# Shaping a minibinder against a bacterial FMN reductase-like protein

The target is a bacterial NADPH-dependent FMN reductase-like domain-containing protein: MRVLGIVCSPRKGGNTEILVNEVLKASEEMGAETSLITVAGKVINPCDACGACIKTGACRIDDDMTPVYGAISEADGIVLGSPVYFWSMSAQAKAIVDRTYVVHHGHQLRGKVGGAVVVARRAGCTNTIQSFFNFFNHHRMVIAGGVIAFGNDKGEVRKDEEGMRETKGLGRAIVTRIGKTCSIRERS

The starting binder has 93 residues: GLEDLDRFEFLERFFEAFQVGADQPEGKDAVERNERRVLRVLNKIIRHGDDPALRQVVLDFIENPEQIPLEDFIEEAERVLRERGLDGDDFDQ

Here is the predicted structure of the unmutated complex.
């Protein structure tokens, strides 16, 4: 089973990346294969609402979203990590979310397990997590849950003992939920 | 009827009703505690939404979101979680 982490932060090596890596480390300890995509330094354009993918099943925008589609297709579980910007996910996260419109038409995310981790200085975490939950549910993904952690400067989330503990718990829960869905869909 | 909602329809209706605003208690520690408290309830509803008592709390909220303040909904959900023995760790099985 494979768990994909996507770090939707413009900052390389920051708090969001730390959380996503902790999710993946916990998933690996449960026996999953993992992969990581960071969006820092990548060019992922927003959806331009052209509608072409409705007929073709493919997005016509040729950018760094292309390998993300391949990783998503191969994953049984996906964790999305984002900082909280203005009570919402980052622009980088929103671009990825919107660019999954192409994989909605054929239900390609249906039954995959989704989890979210968010980092804030103070507030807006639950609103942001709920946006990810809505995204997962709209794709008919199985939601493993969400985790919030607090920090501003690089590395500060490591001091959030509760957030770090729950992040590891989410990583384990993703694999457990995949095991239940995979036994029905892929291991039969 | 609301009783016949499947898992995805149930969560869709719940998320439509559950509009978390920016209102927060004063003080950084109190804000952080409130954010975690609310998230804990959300995670529990996602995991245990098939429990009849918890499901009923959520369905009552879905039907009357303007008549049930968010804080009252959270308190009732927490009470039911405790009574049903569902208030343990969110992610450990």
């Amino acid at each position: 089973m494979r768990v994909l982490g996507i770090v939707c932060s413009p900052r390389k090596g920051g708090n969001t990346e730390i959380l996503v890596n902790e999710v993946l480390k916990a998933s690996e300890e449960m026996g999953a294969e993992t992969s990581l995509i960071t969006v820092a330094g990548k060019v992922i354009n927003p959806c331009d609402a052209c509608g072409a993918c409705i007929k073709t099943g493919a997005c016509r925008i040729d950018d760094d979203m292309t390998p993300v589609y391949g990783a998503i297709s191969e994953a049984d579980g996906i964790v999305l990590g984002s900082p909280v910007y203005f009570w919402s996910m980052s622009a980088q996260a929103k671009a990825i979310v919107d660019r999954t419109y192409v994989v909605h038409h054929g239900h390609q995310l249906r039954g995959k397990v989704g989890g979210a981790v968010v980092v804030a200085r103070r507030a807006g975490c639950t609103n942001t997590i709920q946006s990810f939950f809505n995204f997962f549910n709209h794709h008919r993904m199985v939601i493993a849950g969400g985790v919030i952690a607090f920090g501003n400067d690089k590395g500060e989330v490591r001091k959030d003992e509760e957030g770090m503990r729950e992040t590891k718990g989410l990583g384990r829960a993703i694999v457990t939920r995949i095991g239940k869905t995979c036994s029905i869909r892929e291991r039969s | 009827g609301l009783e016949d909602l499947d898992r995805f329809e149930f969560l869709e209706r719940f998320f439509e009703a559950f509009q978390v605003g920016a209102d927060q208690p004063e003080g950084k520690d109190a804000v952080e505690r409130n954010e975690r408290r609310v998230l804990r309830v959300l995670n529990k509803i996602i995991r245990h939404g098939d429990d009849p008592a918890l499901r009923q709390v959520v369905l009552d909220f879905i039907e009357n979101p303007e008549q049930i303040p968010l804080e009252d909904f959270i308190e009732e959900a927490e009470r039911v979680l405790r009574e049903r023995g569902l208030d343990g760790d969110d992610f450990d099985q």

The target's site spans a helix carrying T126, Q130, F133 and N137, the strand G146–F150, and another helix carrying E162 and E166. All structures and outcomes here are computed, with no experimental support. Each variant alters the baseline, the best binder so far.

## F8Y, R47L, F61L

Problem: Do these changes compromise binding?

Solution: No, they strengthen predicted binding and are carried forward. Y8 keeps phenylalanine's packing against target N137 and R140 and adds a hydrogen bond to the latter's backbone. Binder L47 grazes target R177, while binder L61 makes no lasting contact. No single change can take the credit.

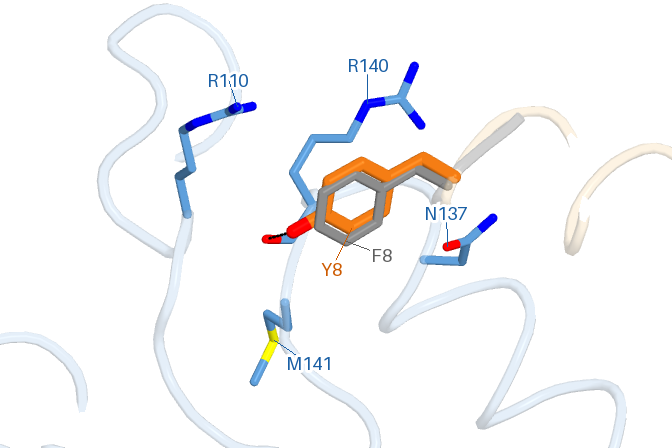
F8Y near target N137 and R140, with the old side chain gray, the new orange and target residues blue. Throughout, dashed lines are the polar contacts of just the one model drawn; the discussion ignores those that don't recur across predictions.

## Y8V, L11I, E32A

Problem: With these changes, is the complex more or less stable?

Solution: About equally stable, by prediction. Both branched replacements still lie against target N137. The hydrogen bond to target R140 and position 32's packing against target F150 disappear, suggesting neither is essential.

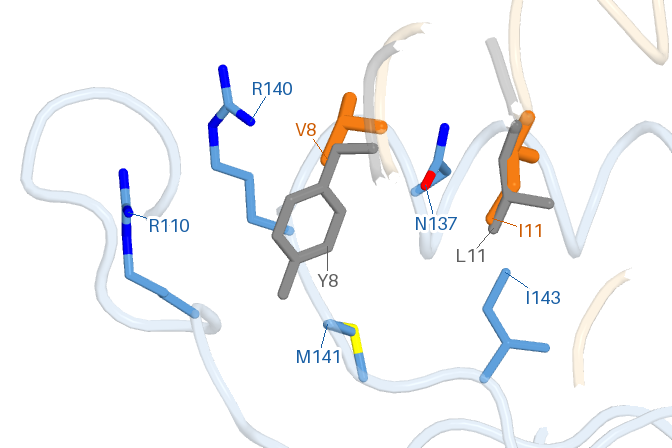
Y8V and L11I near target N137 and R140.

## Y8I, F15L, E32Q

Problem: Does this variant bind differently from the baseline?

Solution: Essentially no differently, as modelled. Leucine at 15 still meets target F133 and N134, so an aromatic ring seems optional there. Binder I8 loses the hydrogen bond to target R140, while binder Q32 gains one to target R121.

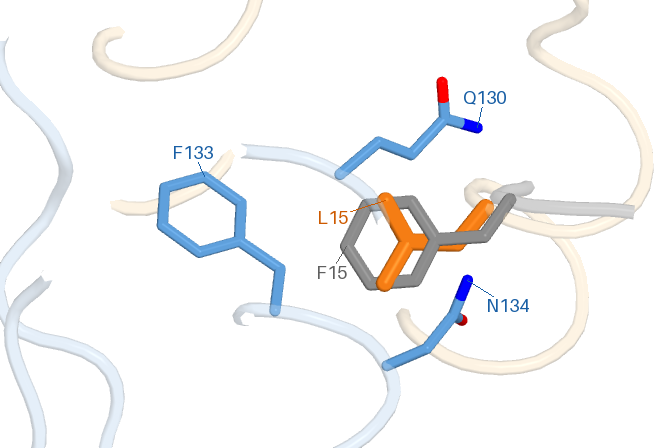
F15L near target Q130, F133 and N134.

## Y8V, F15M, L39R

Problem: Is this variant preferred over the baseline?

Solution: No, the baseline is predicted to bind better. Arginine at 39 forms a salt bridge with target E166 but abandons target I129, G146 and V147, plausibly a poor exchange for nonpolar packing. F15M also loses a backbone hydrogen bond to target Q130.

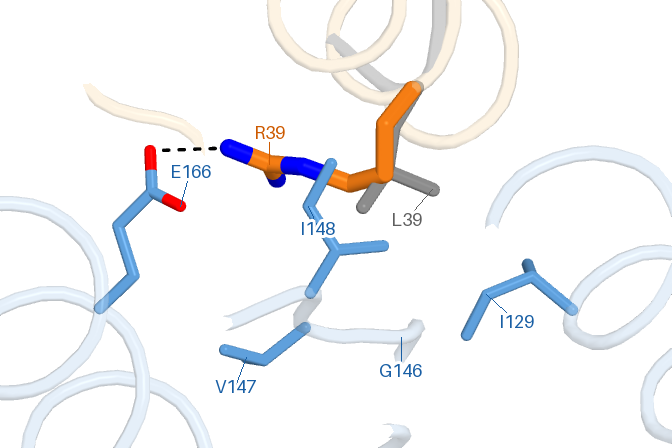
L39R near target I129, I148 and E166.

## Y8L, L11S, V38M

Problem: Briefly, what do these changes do to binding?

Solution: They greatly impair predicted binding. Binder positions 8 and 11 largely let go of target N137, and methionine at 38 only brushes target T126, where valine sits snugly. Lost packing from two binder helices may add up.

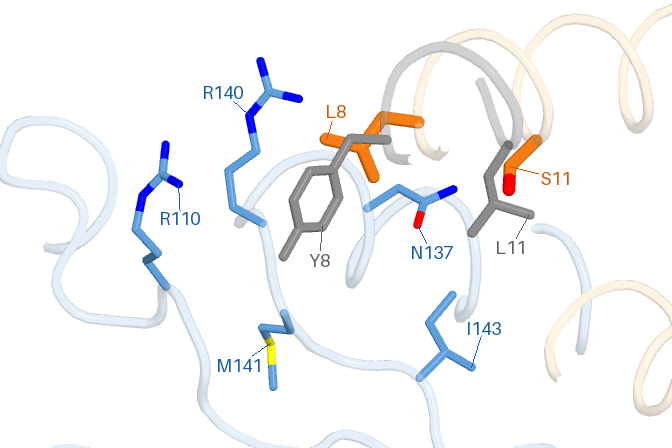
Y8L and L11S near target N137 and R140.

## F15P, N43R, I46T

Problem: Is binding compromised in this variant?

Solution: Yes, predicted binding suffers severely. Proline at 15 loses target F133 and may distort the binder's first helix. Threonine at 46 keeps isoleucine's nonpolar partners but is more polar. A new salt bridge from binder R43 to target E166 does not rescue the variant.

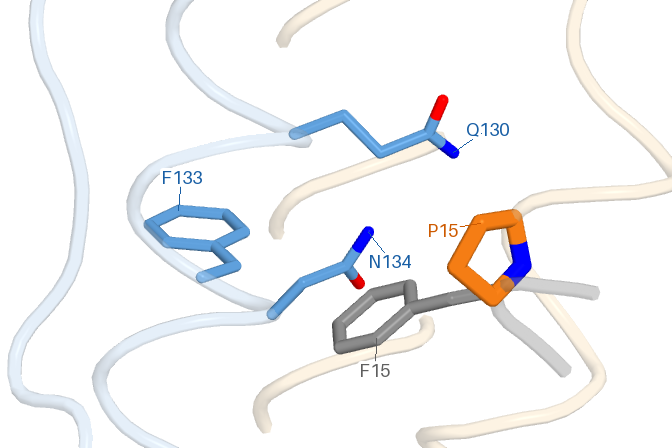
F15P near target Q130, F133 and N134.

## L11V, E12D, L42F

Problem: Would these changes make the complex more or less stable?

Solution: Far less stable, as computed. Binder V11 and F42 both settle against target F133, while binder F15 and F18 lose their backbone hydrogen bonds to target Q130. The added ring may crowd the first helix, although binder D12 gains a hydrogen bond to target N134.

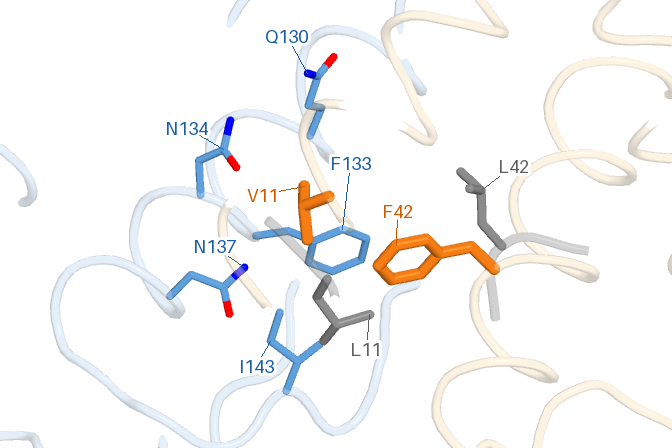
L11V and L42F near target F133 and N137, with the old binder laid onto the new pose.

## G21A, L42R, K44L

Problem: Would this variant bind any differently?

Solution: Yes, it is predicted to bind more strongly and becomes the baseline. Where leucine at 42 only skims the surface, arginine lies against target F133 and hydrogen-bonds to target Q130, which suits a long chain with a polar tip. Binder A21 and L44 make no lasting target contact but might stabilize their helices, so credit remains uncertain.

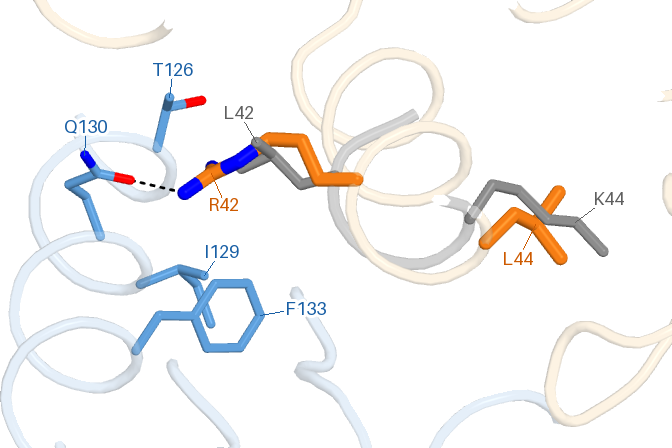
L42R and K44L, shown with target Q130 and F133.

## E16Q, Q19G, Q24L

Problem: Is this variant the better choice for engaging the target?

Solution: No, the baseline has far better predicted binding. Binder positions 16 and 19 lose light contacts with target Q130, while the loop leucine at 24 reaches target W87. These contacts do not readily explain so large a drop.

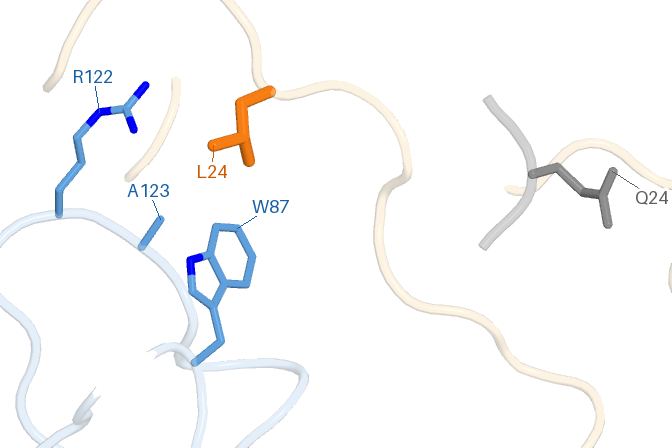
Q24L near target W87, with the old binder laid onto the new pose.

## Q19G, D23S, A30F

Problem: In short, how does binding respond?

Solution: Essentially no effect is predicted. Binder positions 23 and 30 stay off the interface, and 19 remains marginal. Since Q19G is tolerated here, the preceding drop may stem from E16Q, Q24L or the combination.

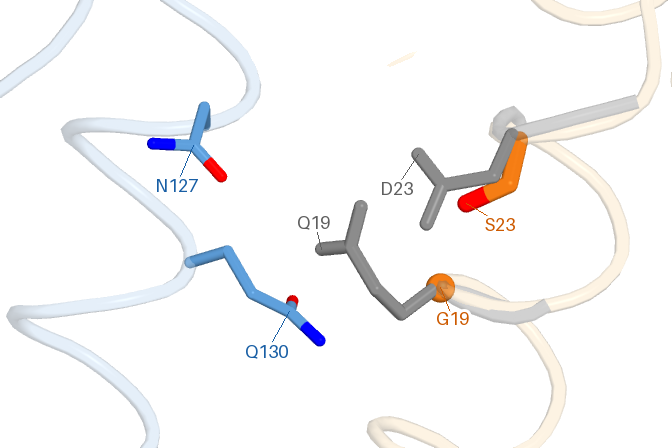
Q19G and D23S, shown with target N127 and Q130.

## L11R, R42N, L47Q

Problem: Do these changes undermine binding?

Solution: Yes, predicted binding falls sharply. The shorter asparagine at 42 loses the hydrogen bond to target Q130 and most contact with target F133, a plausible cause. Binder R11 meets target N137 and binder Q47 hydrogen-bonds to target A144, apparently without compensating.

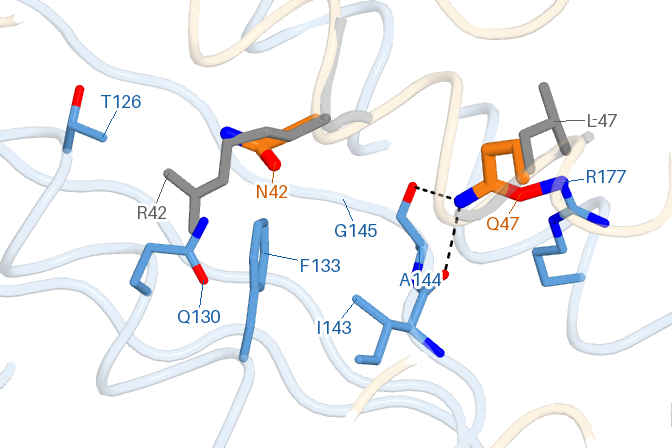
R42N and L47Q, shown with target Q130, F133, A144 and R177.

## R7Q, Y8L, L11V

Problem: Does the complex gain or lose stability?

Solution: It is predicted to be much less stable. R7Q removes a like charge near target R177, but binder positions 8 and 11 both leave target N137, with leucine at 8 moving to target V142. This end of the binder helix seems to lose its footing.

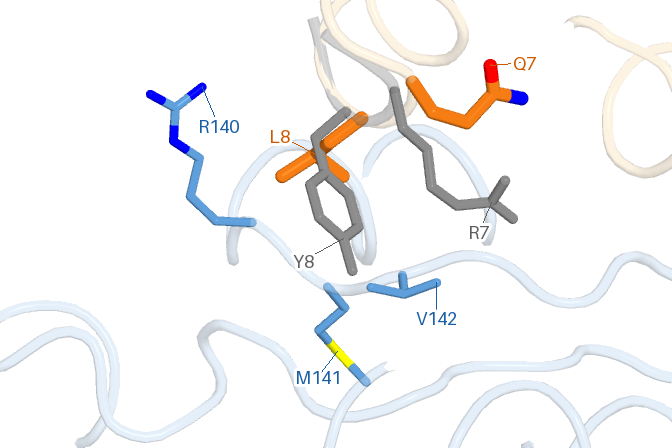
Y8L and R7Q near target R140 and V142, with the old binder laid onto the new pose.

## F18R, Q19H, D92Y

Problem: Does binding differ from the baseline's?

Solution: Yes, it is predicted to be far weaker. The changes replace a ring resting on target T126 and an acid paired with target R172. The variant cannot be placed reliably, so its new contacts are unknown.

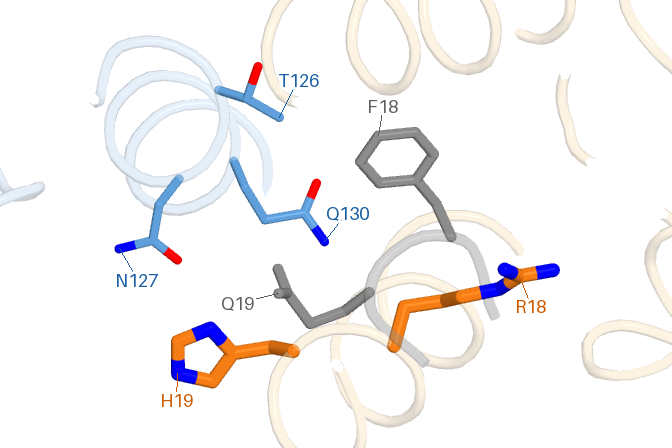
Q19H and F18R near target T126, N127 and Q130, with the variant laid onto the baseline's pose.

## F15K, R42L, F91R

Problem: Would this variant be favored over the baseline?

Solution: No, the baseline is expected to bind far better. Arginine at 91 leaves the nonpolar patch around target V147, L170 and A173. Binder positions 15 and 42 both lose target F133, and the binder shifts. Charged side chains probably replace these two rings poorly.

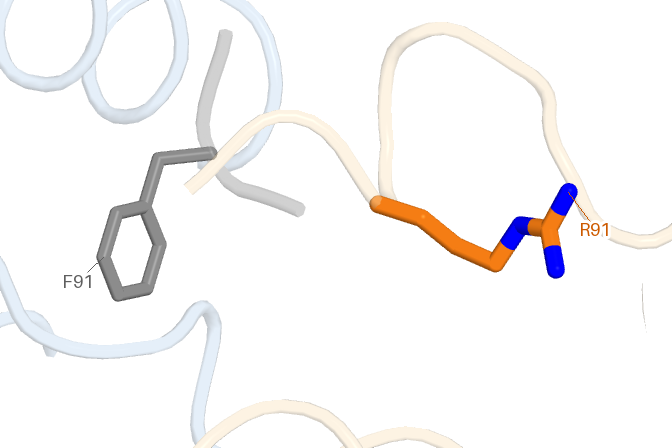
F91R, with the old binder laid onto the new pose and no target residue close enough to draw.

## F15I, E35N, N43L

Problem: Briefly, what happens to binding?

Solution: Predicted binding is greatly impaired. E35N loses hydrogen bonds to the backbone of target G124, C125 and T126, at a helix start where a carboxylate is well suited. N43L loses its bond to target G146, and F15I gives up target N134, N137 and I143. Any of these could contribute.

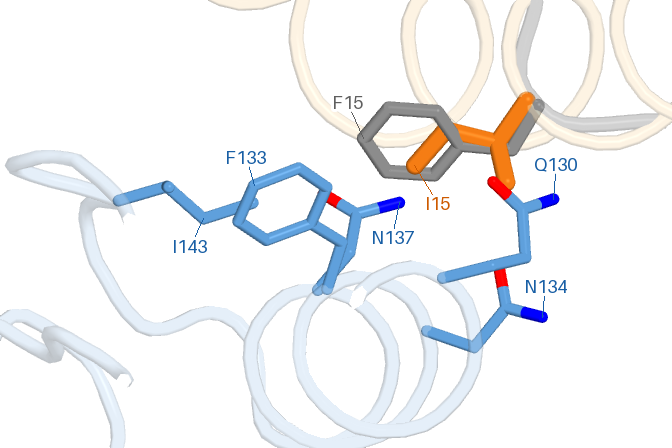
F15I near target Q130, F133 and N134.

## What this target wants

The best design carries F8Y, G21A, L42R, K44L, R47L and F61L, and is predicted to bind far better than the start: GLEDLDRYEFLERFFEAFQVAADQPEGKDAVERNERRVLRVRNLIILHGDDPALRQVVLDLIENPEQIPLEDFIEEAERVLRERGLDGDDFDQ

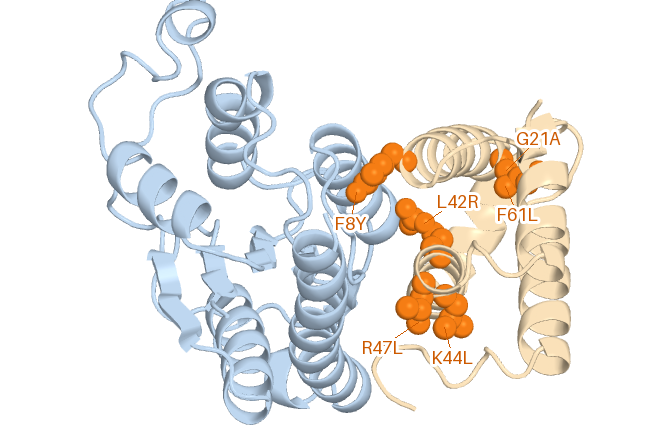
The final complex, with the target pale blue, the binder pale orange and changed side chains as orange spheres.

The predictions favor large nonpolar side chains at binder positions 15, 39 and 91, covering target F133, the strand and the patch around target L170. They also favor glutamate at 35 and asparagine at 43 for backbone hydrogen bonds, arginine at 42 to span target Q130 and F133, and a residue at 8 that stays against target N137. Binder R36, never varied, pairs with target D160, E162 and E166.

Because changes come in groups, individual roles are inferred. The predictions argue against charges at the nonpolar anchors, proline at 15, and trading established packing for new salt bridges.